User: A tyrosine in a loop, with an arginine close by, marks the site I'm studying on maleylacetoacetate isomerase from Mucoromycotina.

The target sequence is: MATSDQKFVLYGYFRSSATWRVRIALAWKGIKYEYKPINLVKGEQKTEAHMALNSFKQVPVLVLPDGTVLVQSTAILEYLEEAYPENPLLPKDLVQRAVTRSILSEIACDMQPLQNTKVTFYVSNDADKRTEWANYWLTNGFDALEKHLAKTAGSYCVGDQVTFADCCLVPMAYNGFRYKVDMNAYPNIIRVLDNLEKLDAFKAAHAHAQSDCLPELVGKSMKDQ

The starting minibinder, 63 residues long, is: GSFMEQVEEYMEEGKKLGSEASEKFKREAEELLDEYASSDDHDDDLPQKVLEEMKRLLEAAKN

Predicted starting complex, target first:
């Protein structure tokens, strides 16, 4: 019989979009985990953090209690949903499940990859130009996502149930503010974000609530970056 | 690890600058490292690109 001392281990970074998706799901499902941040800016273990990042080549990495390693945030979300069906993050209705996954894929496959550092560093060594690149493609993506949510949203991305779509929206919207997109142009996105910020799981998972959050960000909302 | 050793060397060199230049370099270097760590996926050559940019920031701060 496995003991209760075995925990999930999450390797990630406080403002990594994909890590944040997994933090939300873990918090929503009440799953305990040990967080091992890849923080190269602060801390006594920066060399160890870089060695881990260099080994994995990605974040997040979720290590199961039995030692199995899972990568890719959306696959991790699906695993958690199937393994821990309490507090579901997918609707039961077949069409609403497909709509949920459509929004997830729009964010995770179409929007987020264009902001990965390997892409933006290919575009330019100038930080301002990297921000311009991210701003352009995020604006393009949010324009489409706003229209999508106008059709699907209730209190949250898909009706009144918290889903995978909300797990992906919050970190993506954070990048909207980070890369200076005029997020106030998107009333459905903003309304859903405001509703989600009230939920305990989303508060606990918030980037600025993490142990590796930069001191100047602690206590600030995503809008105040 | 030669990456973090080189990063530490640049950070220490930055501390030796005048107060304003030192703070500017530290802020820019930390933003660069935050950007690097924020990425969900990393190329093999990205660490070298980060080091090259950090060196450029340090040299700019000296002037």
């Amino acid at each position: 019989m496995a003991t209760s001392d075995q925990k999930f281990v999450l390797y990630g970074y406080f403002r990594s979009s994909a890590t944040w998706r997994v933090r939300i799901a873990l918090a929503w499902k009440g799953i305990k985990y040990e967080y091992k941040p890849i923080n190269l800016v602060k801390g006594e273990q920066k060399t160890e953090a870089h060695m881990a990042l260099n080994s994995f080549k990605q974040v997040p990495v979720l290590v199961l209690p039995d030692g199995t390693v899972l990568v890719q945030s959306t696959a991790i979300l699906e695993y958690l949903e199937e393994a821990y069906p309490e507090n579901p993050l997918l609707p039961k209705d077949l069409v609403q499940r497909a709509v949920t996954r459509s929004i997830l894929s729009e964010i995770a496959c179409d929007m987020q990859p264009l902001q990965n550092t390997k892409v933006t560093f290919y575009v330019s060594n100038d930080a301002d130009k990297r921000t311009e690149w991210a701003n352009y493609w995020l604006t393009n993506g949010f324009d489409a996502l706003e229209k999508h949510l106008a059709k699907t949203a209730g209190s949250y991305c898909v009706g009144d149930q918290v889903t995978f779509a909300d797990c992906c929206l919050v970190p993506m919207a954070y990048n909207g503010f980070r890369y200076k997109v005029d997020m106030n142009a998107y009333p459905n996105i903003i309304r859903v974000l405001d509703n989600l910020e009230k939920l305990d799981a989303f508060k606990a998972a918030h980037a600025h609530a993490q142990s590796d959050c930069l001191p100047e960000l602690v206590g600030k909302s995503m809008k105040d970056q | 690890g030669s990456f973090m050793e080189q990063v530490e060397e640049y950070m220490e060199e930055g501390k030796k600058l005048g107060s304003e230049a030192s703070e500017k370099f530290k802020r820019e270097a930390e933003e660069l490292l935050d950007e690097y760590a924020s990425s969900d996926d990393h190329d093999d050559d990205l660490p070298q690109k980060v080091l090259e940019e950090m060196k450029r920031l340090l040299e700019a701060a000296k002037n």

How do they fit together?

Reply: The binder's second helix lies against the target's Y13, R15 and R178. The following loop runs past target V59 and N116, and the third helix meets target K57 and F121. All structures and effects on binding here are computed predictions, not measurements. Each variant is compared with the parent, the best design up to that point.

User: Is P to E at position 47 tolerated without loss of affinity?

Reply: Yes, and predicted affinity even improves, so E47 joins the parent. The proline, in the third helix, only grazes target H50, whereas glutamate forms a salt bridge with target K57. Binder D43 also gains a salt bridge to target K118, while the first helix loses some packing. Charge pairing probably helps, and removing proline may steady the helix.

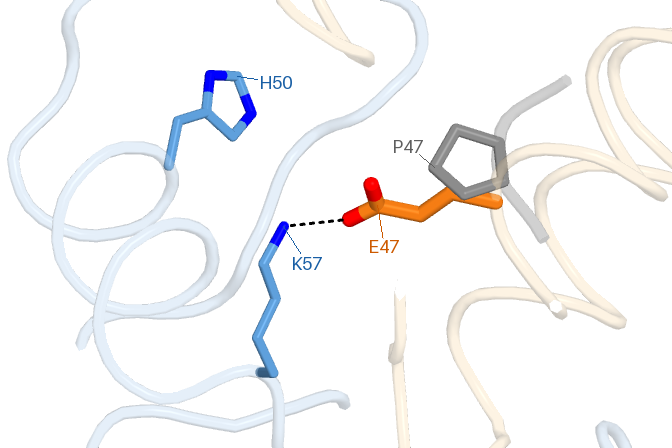
P to E at position 47 beside target H50 and K57, with the old side chain gray, the new one orange and target residues blue. Only one of the repeated predictions is pictured each time, with dashes for its possible hydrogen bonds; a bond that most other predictions lack is treated as absent in the text.

User: Can you tell me whether S to A at position 38 improves or worsens binding?

Reply: Neither; it looks neutral in the prediction, and the parent keeps serine. This second-helix position trades a hydrogen bond to target R178 for packing on target Y13, suggesting that the bond is replaceable.

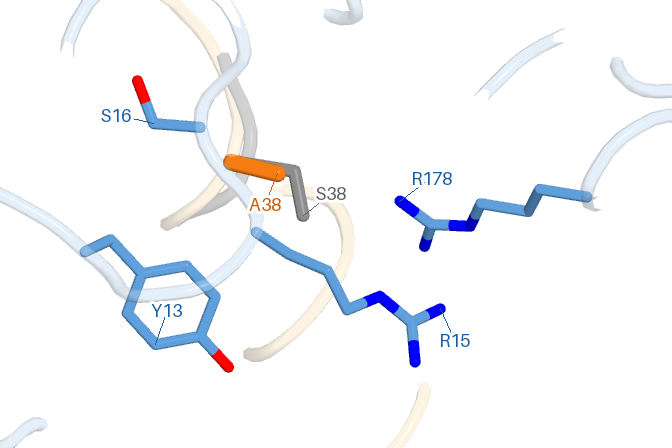
S to A at position 38, with target Y13, R15, S16 and R178.

User: How's binding affected by S to L at position 39?

Reply: Negatively, as modelled, so leucine is dropped. It rests on target T117 as the loop serine does, but loses the hydrogen bond to target N116. Binder D40 also loses its bond to N116, and binder D41 and D43 lose contacts with target K118. The bulkier side chain may push the loop out of place.

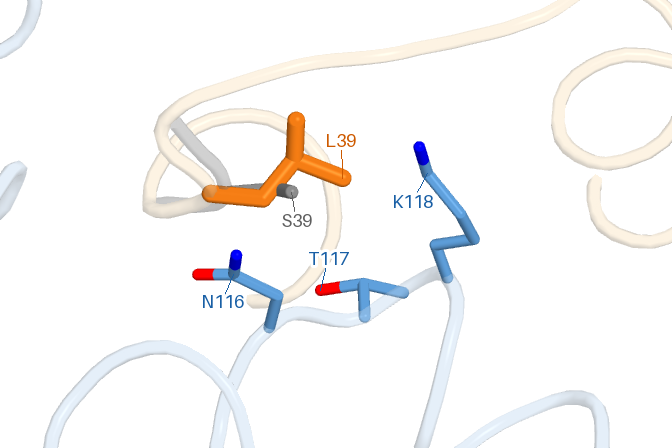
S to L at position 39, with target N116, T117 and K118.

User: Is E to S at position 8 tolerated?

Reply: Yes, with predicted affinity about unchanged, and the parent stands. This first-helix glutamate only brushes target E44 and Q45, and serine makes no lasting contact, so there seems little to lose.

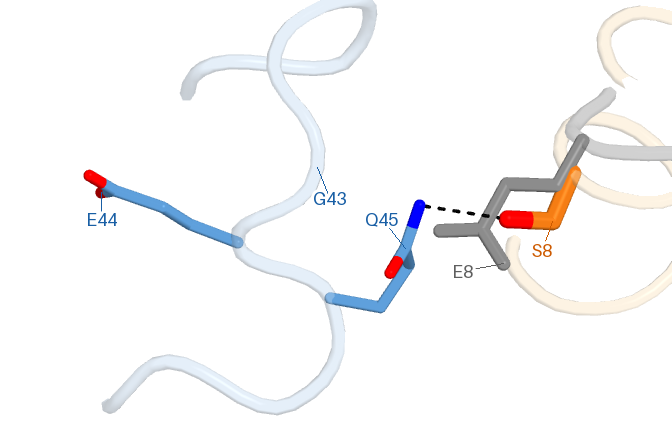
E to S at position 8, with target G43, E44 and Q45.

User: Does Y to V at position 36 improve or worsen binding?

Reply: Neither, by the prediction, so tyrosine stays. From the second helix, its ring lies against target L40. Valine meets target F121 instead, while binder A37 picks up L40, which may make up for the missing ring.

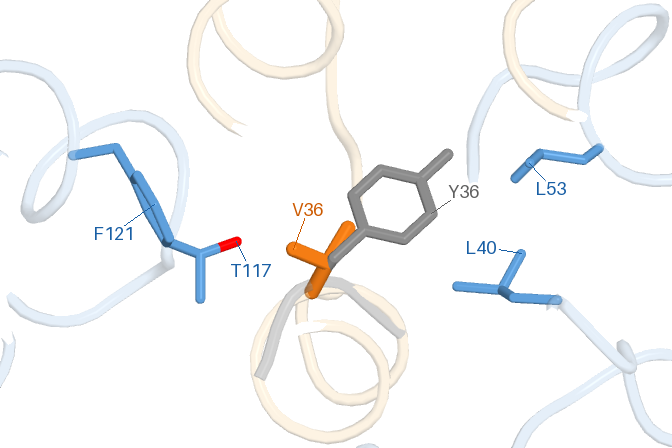
Y to V at position 36, with target L40, L53, T117 and F121.

User: How's binding affected by D to H at position 34?

Reply: It is predicted to weaken, and the parent keeps aspartate. D34, in the second helix, hydrogen-bonds to target Y13 and forms salt bridges with target R15 and R178. Histidine keeps the hydrogen bond and touches target L214, but the salt bridges disappear. These arginines appear to need a negative partner, which histidine cannot supply.

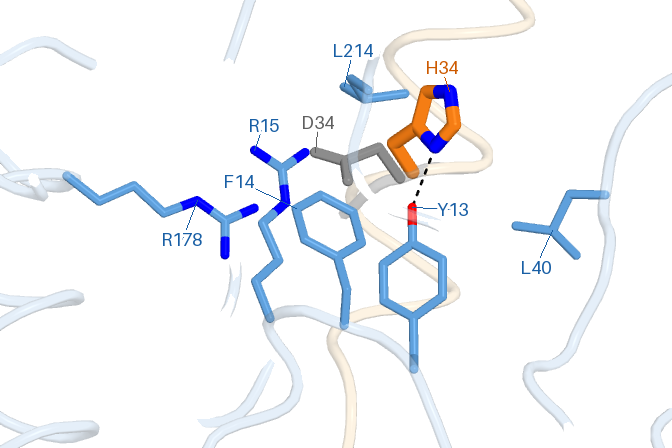
D to H at position 34, with target Y13, R15, R178 and L214.

User: Are E to A at position 8 and A to L at position 37 tolerated together?

Reply: Yes, with computed affinity much the same, and neither is carried forward. A8 settles against target G43. L37, in the second helix, keeps alanine's contacts with target Y13 and I38 and reaches target L40 too. There seems to be room for leucine, though the pair brings no net gain.

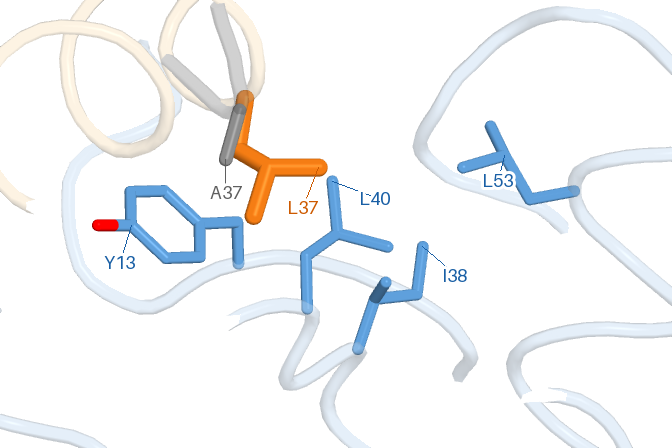
A to L at position 37, with target Y13, I38, L40 and L53.

User: Can you tell me whether D to L at position 41 helps or hurts?

Reply: Neither; modelled binding holds level, and aspartate stays. Both side chains lean on target K118 from the loop, although with leucine, binder D40 loses its backbone hydrogen bond to target N116. A charge at position 41 appears optional.

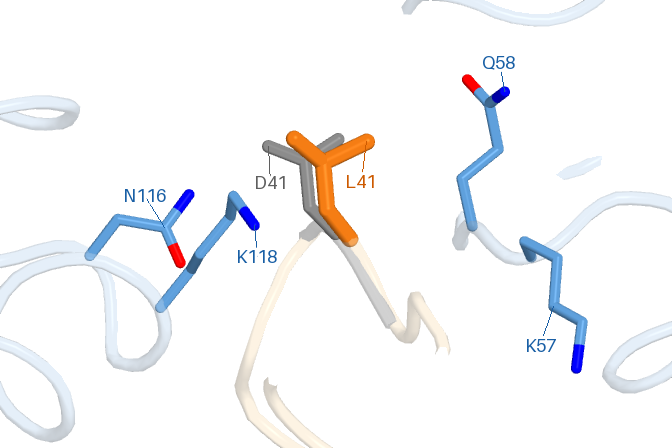
D to L at position 41, with target K57, Q58, N116 and K118.

User: How's binding affected by D to H at position 40?

Reply: It isn't, really, in the prediction, so the parent is unchanged. Histidine gives up a hydrogen bond to target Q112, finds others to target Q72 and the V59 backbone, and lies against target Q58. The loop's own backbone bonds to target V59 and N116 persist, which may explain the tolerance.

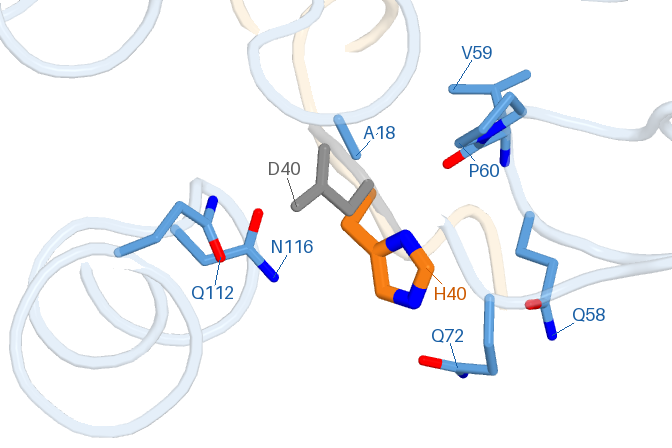
D to H at position 40, with target Q58, V59, Q72, Q112 and N116.

User: Are M to S at position 4 and E to Y at position 30 tolerated without loss of affinity?

Reply: Yes, and affinity is even predicted to improve, so both enter the parent. In the first helix, methionine's packing against target L40 and H50 gives way to a serine that just skims target M51. In the second, tyrosine rests on target V41 as glutamate does. Binder Y36 and H42 lose contact with target L40 and L53, respectively. The contacts don't explain the gain, and neither mutation can be credited alone.

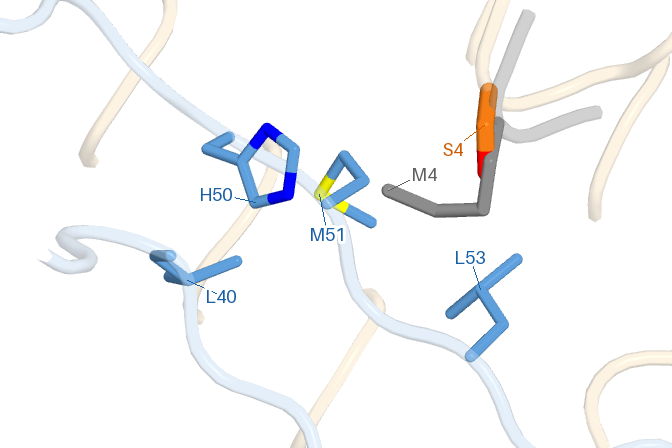
M to S at position 4, with target L40, H50, M51 and L53.

User: Does S to G at position 39 improve or worsen binding?

Reply: It improves predicted binding, and glycine is carried forward. Serine sits against target T117, while glycine only lightly touches that residue and target V59 and N116. Binder E35 loses its backbone hydrogen bond to T117, and binder E53 gains a salt bridge with target R130. Given leucine's poorer showing, this loop position may favor minimal bulk, or the backbone angles that glycine allows.

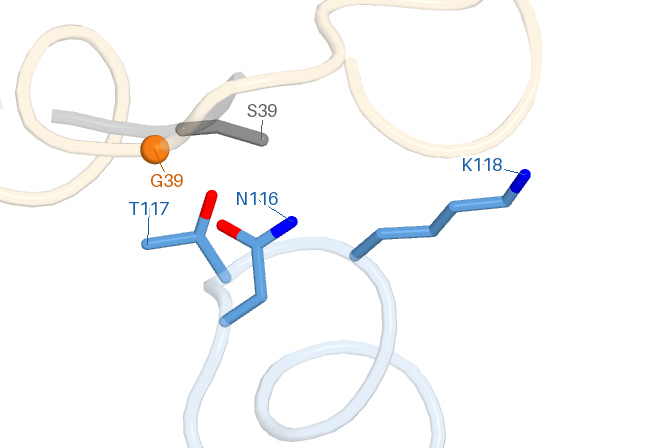
S to G at position 39, with target N116, T117 and K118.

User: How's binding affected by V to D at position 7?

Reply: Very negatively: the predicted loss is large, and valine stays. This first-helix valine has no stable contact with the target, and aspartate scarcely reaches target L40. Binder E53 loses its salt bridge with target R130, while binder E35 gains packing there. Those changes seem too small for the effect. A charge here may disturb the binder's own fold, and aspartate is also a poor helix former.

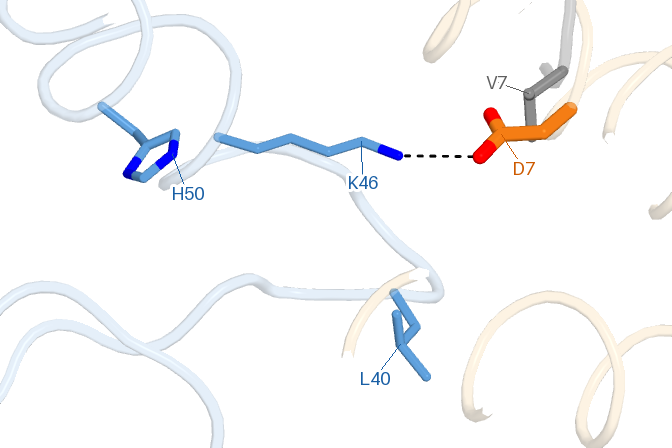
V to D at position 7, with target L40, K46 and H50.

User: Is V to A at position 7 tolerated?

Reply: Yes, with expected affinity about unchanged, so the parent keeps valine. Alanine grazes target M51 and L53, while binder E8 gains contact with M51 and binder H42 with target F56. Aspartate's penalty therefore probably reflects its own chemistry more than the loss of valine's bulk.

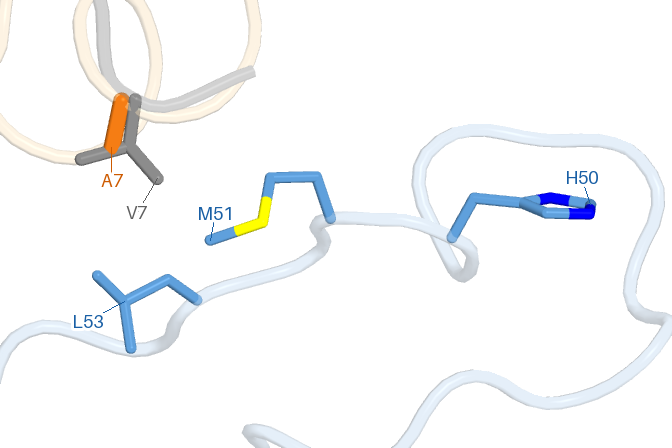
V to A at position 7, with target H50, M51 and L53.

User: Can you tell me whether S to H at position 38 improves or worsens binding?

Reply: It worsens modelled binding and is set aside. Histidine keeps the hydrogen bond to target R178, adds others to target N175 and the R15 backbone, and presses against target R15, R178 and Y179. More contacts need not mean a better fit. Since alanine is tolerated, the ring may be crowding the arginines.

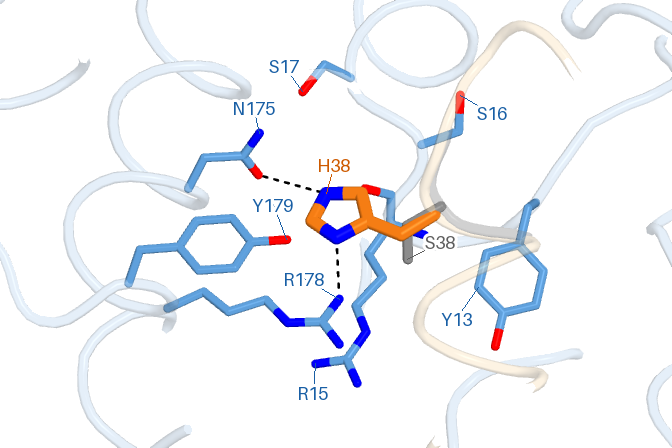
S to H at position 38, with target R15, N175, R178 and Y179.

User: How's binding affected by E to H at position 8?

Reply: Hardly at all, as computed, and glutamate stays. In this parent it lies against target H50, while histidine finds no steady partner. As with serine earlier, the position seems permissive.

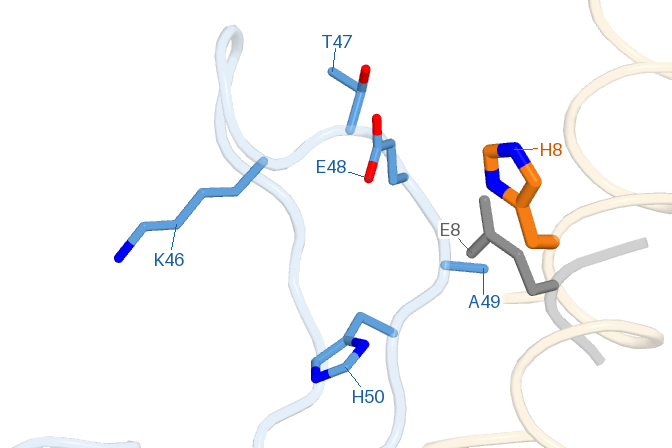
E to H at position 8, with target K46, E48 and H50.

User: Is K to T at position 15 tolerated without loss of affinity?

Reply: Yes, predicted affinity is about the same, and the parent stands. This first-helix lysine only just reaches target K46, and threonine makes no lasting contact, as suits a peripheral position.

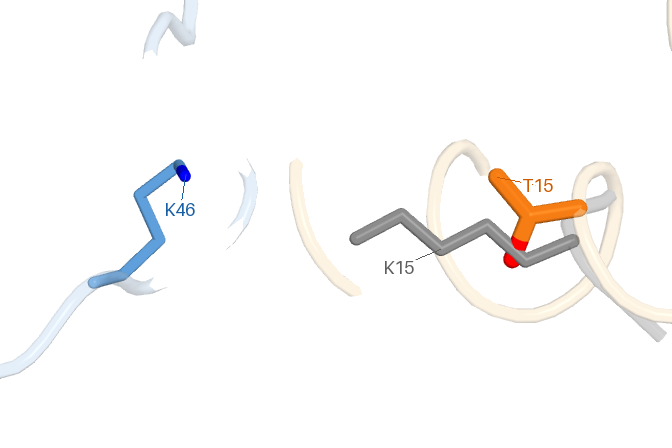
K to T at position 15, with target K46.

User: Do D to Q at position 40 and H to Q at position 42 together improve or worsen binding?

Reply: Neither; the pair is predicted to be neutral and is not kept. Q40 adds contact with target A18 and a hydrogen bond to target Q112. Q42 bonds to the target backbone at Q58 instead of F56 and adds packing against target I38 and L53. The loop's backbone bonds to target K57, V59 and N116 survive, again suggesting that its path matters more than these side chains.

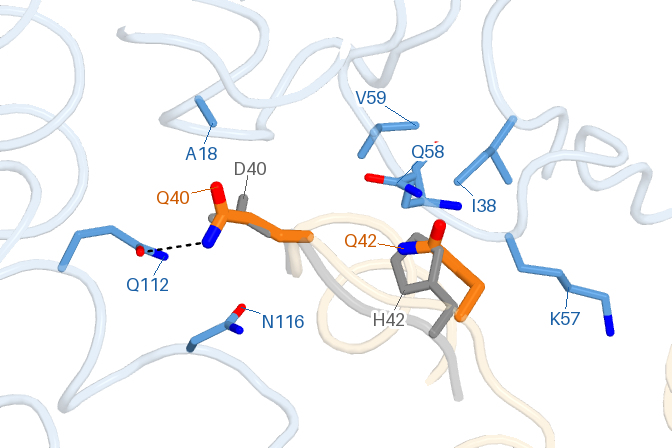
D to Q at position 40 and H to Q at position 42, with target A18, I38, K57, Q58, V59, Q112 and N116.

User: Which design comes out best, and what does this target want from a binder?

Reply: The best carries M to S at position 4, E to Y at position 30, S to G at position 39 and P to E at position 47. Its predicted binding is far better than the starting design's, and its interface is modelled with confidence.

Its sequence is: GSFSEQVEEYMEEGKKLGSEASEKFKREAYELLDEYASGDDHDDDLEQKVLEEMKRLLEAAKN

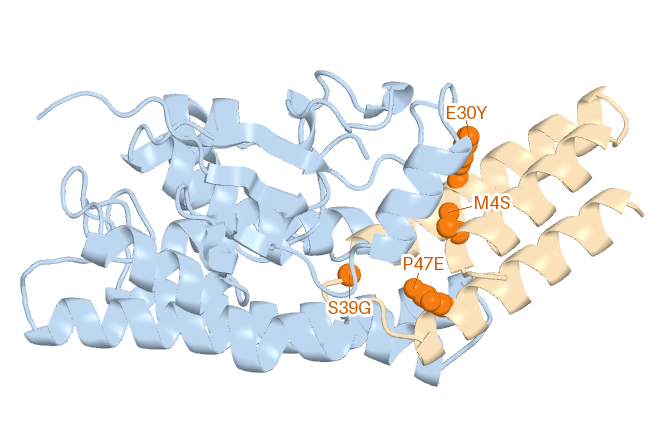
The whole final complex, with the target pale blue, the binder pale orange and the side chains that differ from the start as orange spheres.

The predictions favor acidic side chains facing the target's positive charges. The best evidence is for binder D34 against target R15 and R178, and binder E47 against target K57. Binder D43 also pairs with target K118, D44 with target K57, and E35 and E53 with target R130, though no variant tests these. Nonpolar contacts complete the surface, with binder L32, L46 and V50 around target F121, and binder A37 on target Y13 and I38.

They also favor small binder residues leading into the loop: serine or alanine at 38 and glycine at 39. Positions 40 and 42 hold the target through their backbone and accept the polar replacements tried, while S4 and Y30 are supported only as a pair. The predictions argue against losing the negative charge at 34, adding bulk at 38 or 39 and, most strongly, placing aspartate at 7, where valine or alanine serves.